The starting design is a 91-residue, three-helix minibinder set against a DUF4259 domain-containing protein from Arthrobacter. Every structure and binding verdict here comes from computation, not experiment.

Target: MSIGRVADLEDAFPTLNITRAWGYLPFENDDAMDWLDTLDSGGAEAVREALSNAGAEYVAAPDGSIAIAAAEITSAAQGNPAVDLRDNAASWVAAHGAEIGPEDVELAVQAVTMVTGEDSELAELWDDAEEPEWRESLSDLSERLREALR

Starting design: SEEEERYERILDRMLRRAVRRFYRDHGFRFTEDEVEYIFSKIFRLMILLMRRMNGGNPSSPELVDLLYILSRAMERELMLTYRRRRERERQ

In silico complex, binder last:
Amino acid sequence: MSIGRVADLEDAFPTLNITRAWGYLPFENDDAMDWLDTLDSGGAEAVREALSNAGAEYVAAPDGSIAIAAAEITSAAQGNPAVDLRDNAASWVAAHGAEIGPEDVELAVQAVTMVTGEDSELAELWDDAEEPEWRESLSDLSERLREALR
Amino acid sequence: SEEEERYERILDRMLRRAVRRFYRDHGFRFTEDEVEYIFSKIFRLMILLMRRMNGGNPSSPELVDLLYILSRAMERELMLTYRRRRERERQ
Repeated sequence: MSIGRVADLEDAFPTLNITRAWGYLPFENDDAMDWLDTLDSGGAEAVREALSNAGAEYVAAPDGSIAIAAAEITSAAQGNPAVDLRDNAASWVAAHGAEIGPEDVELAVQAVTMVTGEDSELAELWDDAEEPEWRESLSDLSERLREALR
Repeated sequence: SEEEERYERILDRMLRRAVRRFYRDHGFRFTEDEVEYIFSKIFRLMILLMRRMNGGNPSSPELVDLLYILSRAMERELMLTYRRRRERERQ
């Protein structure tokens, strides 16, 4: 074991570029908010792409966060918004929400299932942090999406 | 301490998952000594980073951020170890 090797690892993982979260809700993290900023000019296809990223064999945490944000937008487009939906998300729904159909809602349900499943980095992190409200918020989202399919 | 034992268990679970994923992706198995070395290094990094976080008492989102960083560090150390041993085995 080399003396100073932790310092080398610390240099590779500085406090710069740390993914930042400030809560467990879908938009309370940088990945979701950064994606939402890029959504501005995109239509429903951008939402579908974000939802499809949860289909990987192993879902990386940024892809999971983005998929959950897209699922919240999908729910809002179907008339079931989160109580605290972000203003720019609400603006997108007003402009593009009619482009969201039943197949997109089904894709969103599947995405939430994958992100809360066995092969999701985000689920691993929140479970290890012992914060059950994360899963509870996503159960609420899944329920709202399924309501839209009736 | 009890708190250190908790984080040791968290890191152990994380590293075991990372090793399993690495085997799935590369068909490569690490020795016990290699895994112990990486664990010790990551644990020391965790202690360093936690001292900078709310006096060593991170909130749940801060802990999630910390664990994410440590996961990336684990993947880096696994890859470096893999490359070194593959180079030696090639001759």

Binder helix 1 lays arginines along the target's acidic Glu124, Asp128 and Glu130. Helix 2 rests on target Val6, Leu9 and Glu10, while helix 3 covers a largely hydrophobic stretch including target Phe13, Trp22, Leu125 and Trp126. This design is the current lead until a variant outranks it, and all mutations are in the binder.

Step 1 makes V64L, which ranks far worse. Like valine, the leucine on helix 3 meets target Leu125 and Trp126, but binder Lys41 loses target Arg5 and binder Asp65 loses target Arg20. The site may be too snug for an extra carbon.

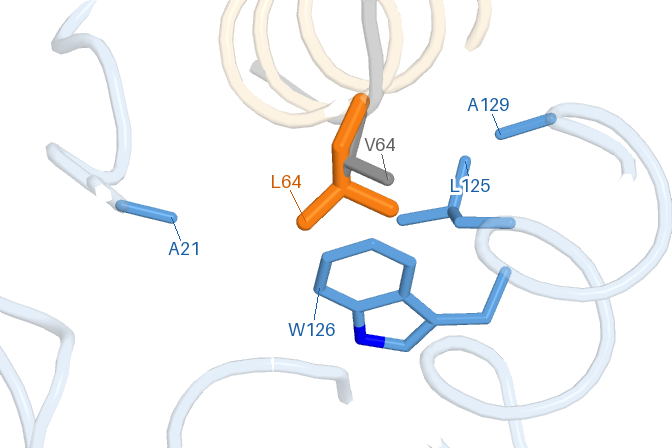
V64L near target Leu125 and Trp126, with the old side chain gray, the new one orange and target residues blue. In every panel, a dashed line is a polar contact in that particular model; the text follows the consensus of the predictions, so the two can differ.

In step 2, R6K/P61R/I69L underperforms badly in silico. No reliable binding mode emerges. Binder Pro61 had nestled against target Trp22, Gly23 and Trp126, plausibly a poor place for a long, charged arginine, though the mutations cannot be judged separately.

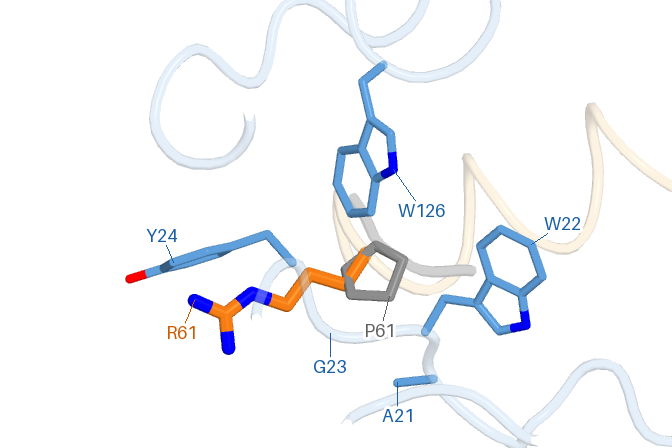
P61R beside target Trp22, Gly23 and Trp126.

Step 3 introduces L45Y, which is predicted to bind better and becomes the current lead. Leucine on helix 2 touched target Leu9 and Glu10. Tyrosine keeps both, reaches target Val6 and Phe13, and hydrogen-bonds to the Phe13 backbone. The broader ring seems to cover this patch more fully, although a few contacts elsewhere lapse.

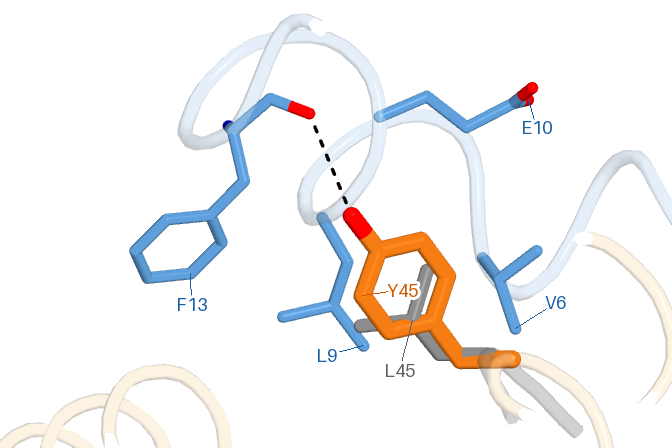
L45Y among target Val6, Leu9, Glu10 and Phe13.

R84K, in step 4, scores far below the current lead. Neither side chain at this helix 3 position holds a stable contact with the target, and the charge is unchanged, so the interface does not explain the drop.

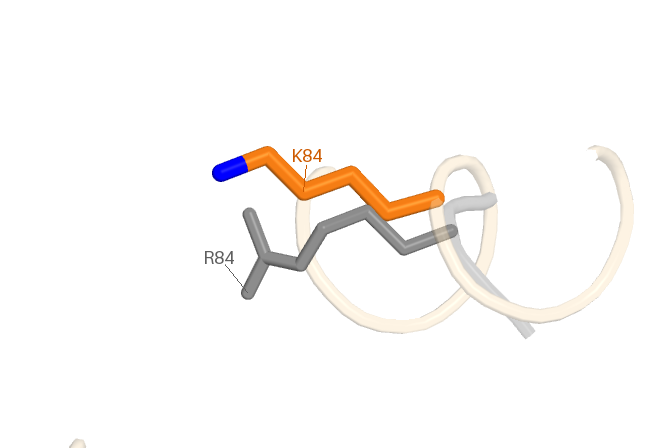
R84K, with no target residue near enough to draw.

Step 5 combines R24K/V64L/L67K and ranks far worse. The model cannot place the binder with confidence. Binder Arg24 had only grazed the target, and Leu67 had leaned on target Asp128. V64L was costly alone and may account for much of this loss.

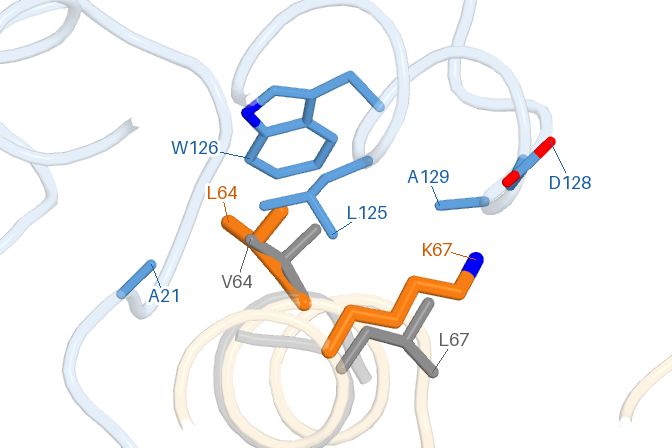
V64L and L67K near target Leu125, Trp126 and Asp128.

With R6F/V64P/R72Y, step 6 is predicted to bind much worse. Its placement is uncertain too. The mutations remove the arginines that paired with target Glu130 and Glu121, and put proline, which lacks a backbone hydrogen-bond donor, into helix 3. Any of these could contribute.

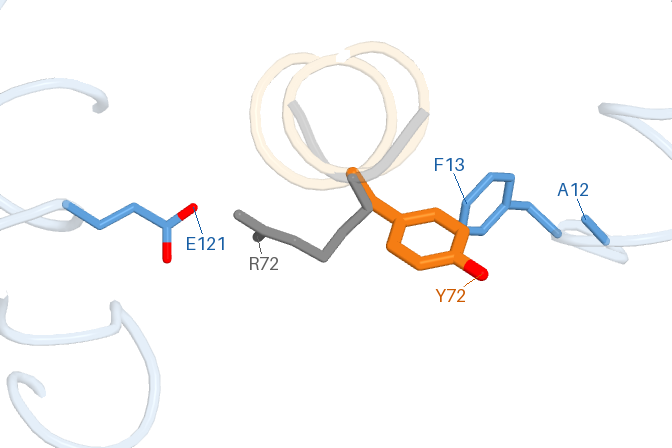
R72Y overlaid on the lead's pose, near target Ala12, Phe13 and Glu121.

Step 7, R17I/R21L/D65F, underperforms by a wide margin in silico. No dependable complex forms. Binder Arg17 and Arg21 had made salt bridges to target Glu124, and binder Asp65 had hydrogen-bonded to the backbone of target Arg20 and Ala21. Hydrophobic side chains can supply neither kind of bond.

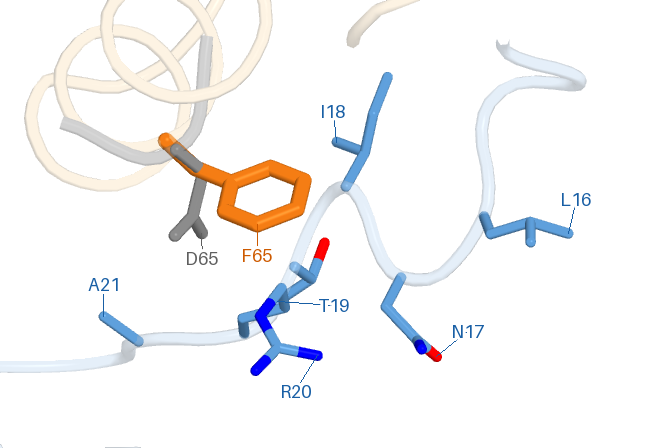
D65F overlaid on the lead's pose, beside target Ile18, Arg20 and Ala21.

Step 8 makes R6F alone, which scores far below the current lead. This mutation suffices to leave the docking uncertain, so it could also explain step 6. On helix 1, an aromatic ring facing an acidic loop replaces the arginine that paired with target Glu130.

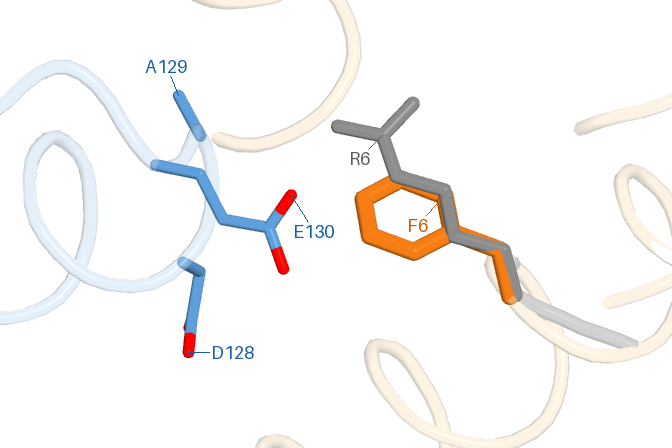
R6F overlaid on the lead's pose, near target Asp128, Ala129 and Glu130.

In step 9, K41L/S60K/D65N ranks better, and all three mutations carry forward. Binder position 41 gives up a salt bridge to target Asp8, and its leucine lies against target Arg5 and Leu9. Binder Lys60 trades serine's hydrogen bond to target Glu131 for bonds to the backbone of Ala129 and Glu130. Binder Asn65 keeps the bond to the target's Ala21 backbone while shedding a negative charge, which may suit so acidic a partner. The credit cannot be divided here.

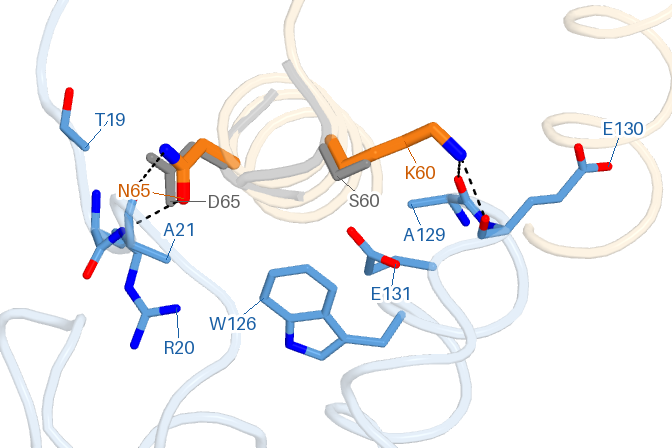
D65N and S60K with target Arg20, Ala21, Ala129, Glu130 and Glu131.

R76N, in step 10, scores level with the current lead and is not kept. In these models neither residue at this helix 3 position engages the target consistently, so the arginine appears dispensable.

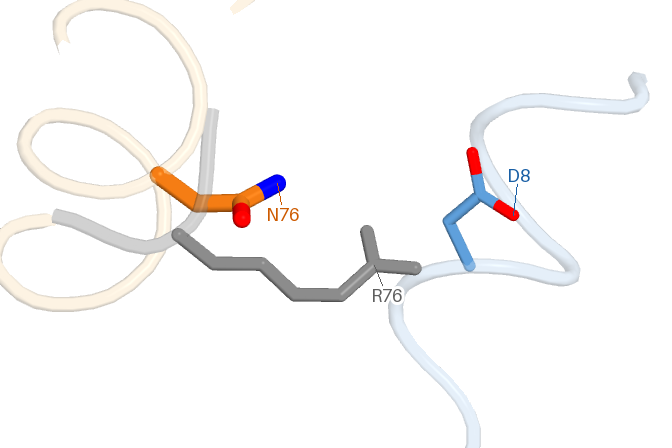
R76N near target Asp8.

Step 11 makes Y45F, which ranks about the same, so tyrosine stays. Its hydrogen bond, now to the backbone of target Leu9, disappears, while phenylalanine lies against target Leu9, Glu10 and Phe13. This suggests that the ring matters more than the hydroxyl.

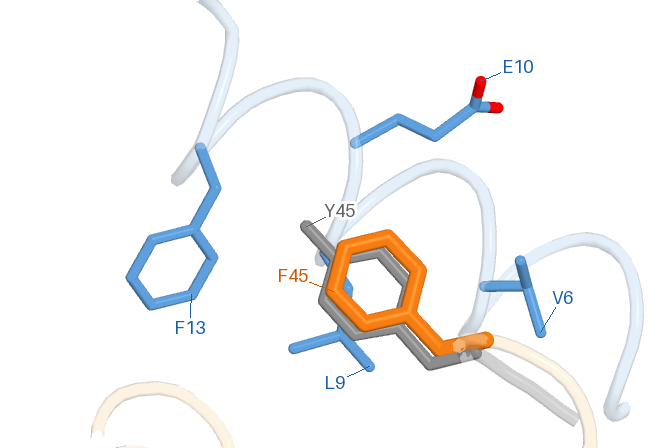
Y45F among target Val6, Leu9, Glu10 and Phe13.

Step 12, R6I/R44K/R76G, is predicted to bind about as well as the current lead, which stands. Binder Ile6 cannot pair with target Glu130, and positions 44 and 76 make little contact before or after. The binder shifts, bringing its Leu48, Leu49 and Arg52 onto target Phe13 while its Leu41 disengages. The Glu130 salt bridge is thus expendable in this setting, so its loss may not fully explain R6F.

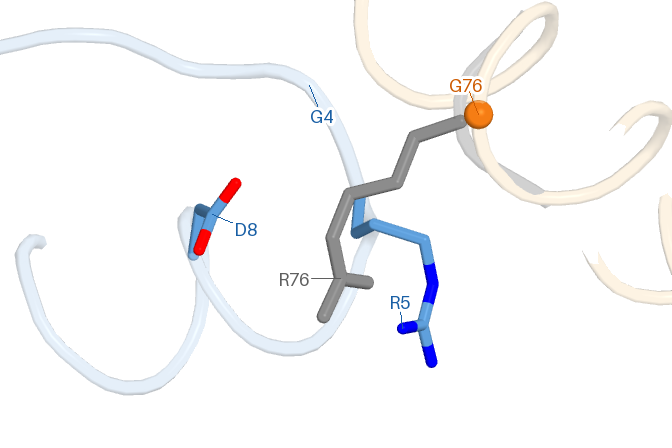
R76G near target Gly4, Arg5 and Asp8.

In step 13, M14R/R17E/S71Y ranks far worse. Binder Arg14 gains salt bridges to target Glu121 and Glu124, and binder Tyr71 hydrogen-bonds to target Asp128. However, binder Glu17 sets a negative charge beside Glu124, where arginine had paired with it, and binder Arg21 loses its bonds to target Tyr58 and Glu124. Repulsion is a likely, though unisolated, cause.

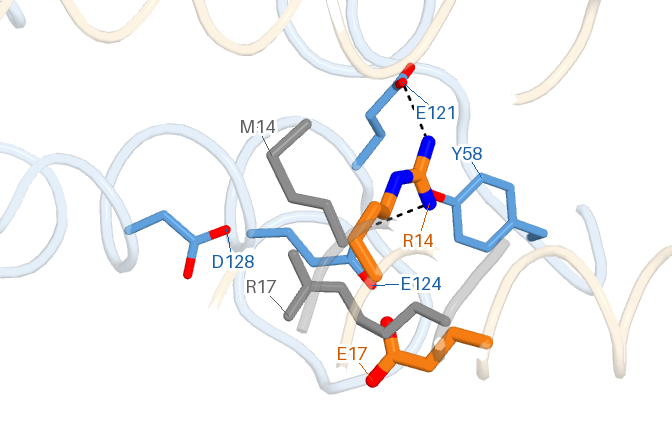
R17E and M14R facing target Tyr58, Glu121, Glu124 and Asp128.

Y45F/R52K/K60A, in step 14, performs comparably in silico and is set aside. Binder Phe45 covers the same patch as in step 11, and binder Lys52 exchanges arginine's contact with target Leu16 for a salt bridge to target Glu10. Binder Ala60 loses lysine's backbone bonds but still touches target Glu131. These changes are either minor or cancel out.

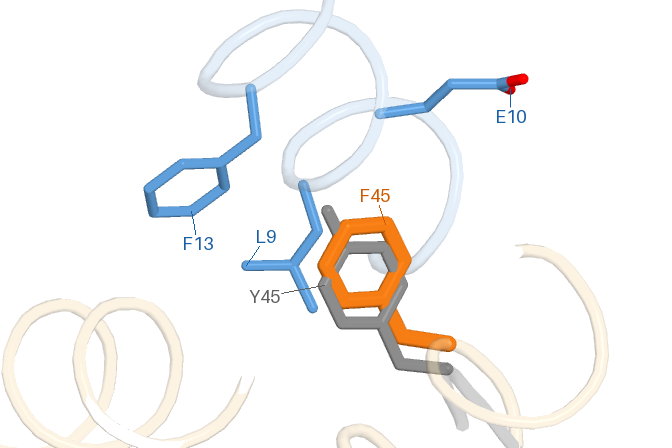
Y45F against target Leu9, Glu10 and Phe13.

Step 15 brings R29L/Y37E/S71N, which outperforms the current lead in silico and replaces it. Binder position 29, in a loop, has no lasting target contact, and position 37 only brushes the target's N-terminus before and after. Binder Asn71 hydrogen-bonds to target Glu121, which the shorter serine scarcely reached, and binder Tyr68 adds a contact with target Pro62. The new bond is a plausible source of the gain, but is not tested alone.

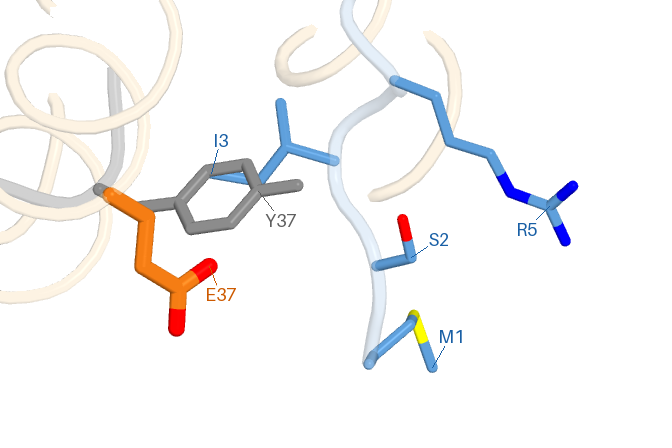
Y37E near target Met1, Ile3 and Arg5.

Step 16 applies K60S and ranks level, so lysine remains. Binder Ser60 hydrogen-bonds to target Glu131, whereas lysine bonded to the Glu130 backbone. Since this reversal costs nothing evident, the gain in step 9 more likely came from K41L, D65N or both.

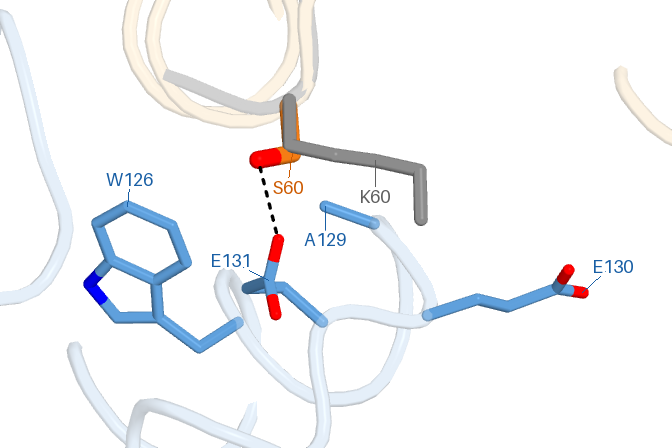
K60S beside target Ala129, Glu130 and Glu131.

In step 17, L63M/I69V/R76K scores on a par with the current lead and is not adopted. These conservative helix 3 mutations keep their partners: Met63 meets target Ala129, Val69 meets target Ile18, and Lys76 rests on target Ala12 and Phe13, as arginine does in this lead, while adding Leu9.

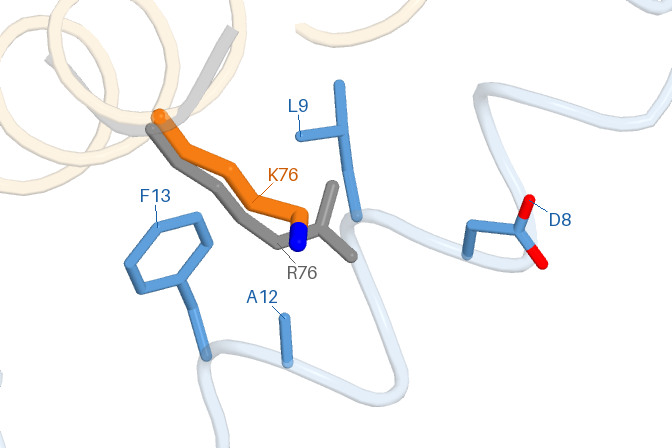
R76K near target Leu9, Ala12 and Phe13.

The best design overall comes from step 15. It carries R29L/Y37E/K41L/L45Y/S60K/D65N/S71N and is predicted to bind far better than the start, with a confidently modelled interface.

Final design: SEEEERYERILDRMLRRAVRRFYRDHGFLFTEDEVEEIFSLIFRYMILLMRRMNGGNPSKPELVNLLYILNRAMERELMLTYRRRRERERQ

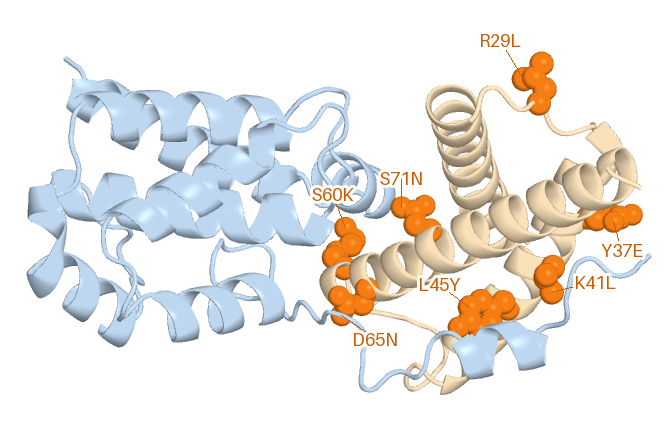
The final complex, with the target pale blue, the binder pale orange and side chains that differ from the start as orange spheres.

Against this target, the predictions favor a binder that pairs positive charge with close hydrophobic packing. Binder arginines at 13, 17, 21 and 72 meet the acidic face formed by target Glu121, Glu124 and Asp128. Binder Pro61, a compact Val64 and Tyr68 cover the patch around target Trp22, Leu125 and Trp126. Binder position 45 prefers an aromatic ring, tyrosine or phenylalanine, over target Leu9 and Glu10. Leucine at binder position 41 and asparagines at 65 and 71, bonding to the target's Ala21 backbone and Glu121, belong to favored combinations, though their individual worth is unresolved. Binder positions 60 and 76 tolerate varied side chains.

The predictions argue against leucine at binder position 64, phenylalanine at 6 and, for reasons the contacts do not reveal, lysine at 84. On evidence from combined mutations only, they also disfavor acidic or hydrophobic replacements for the arginines facing target Glu124.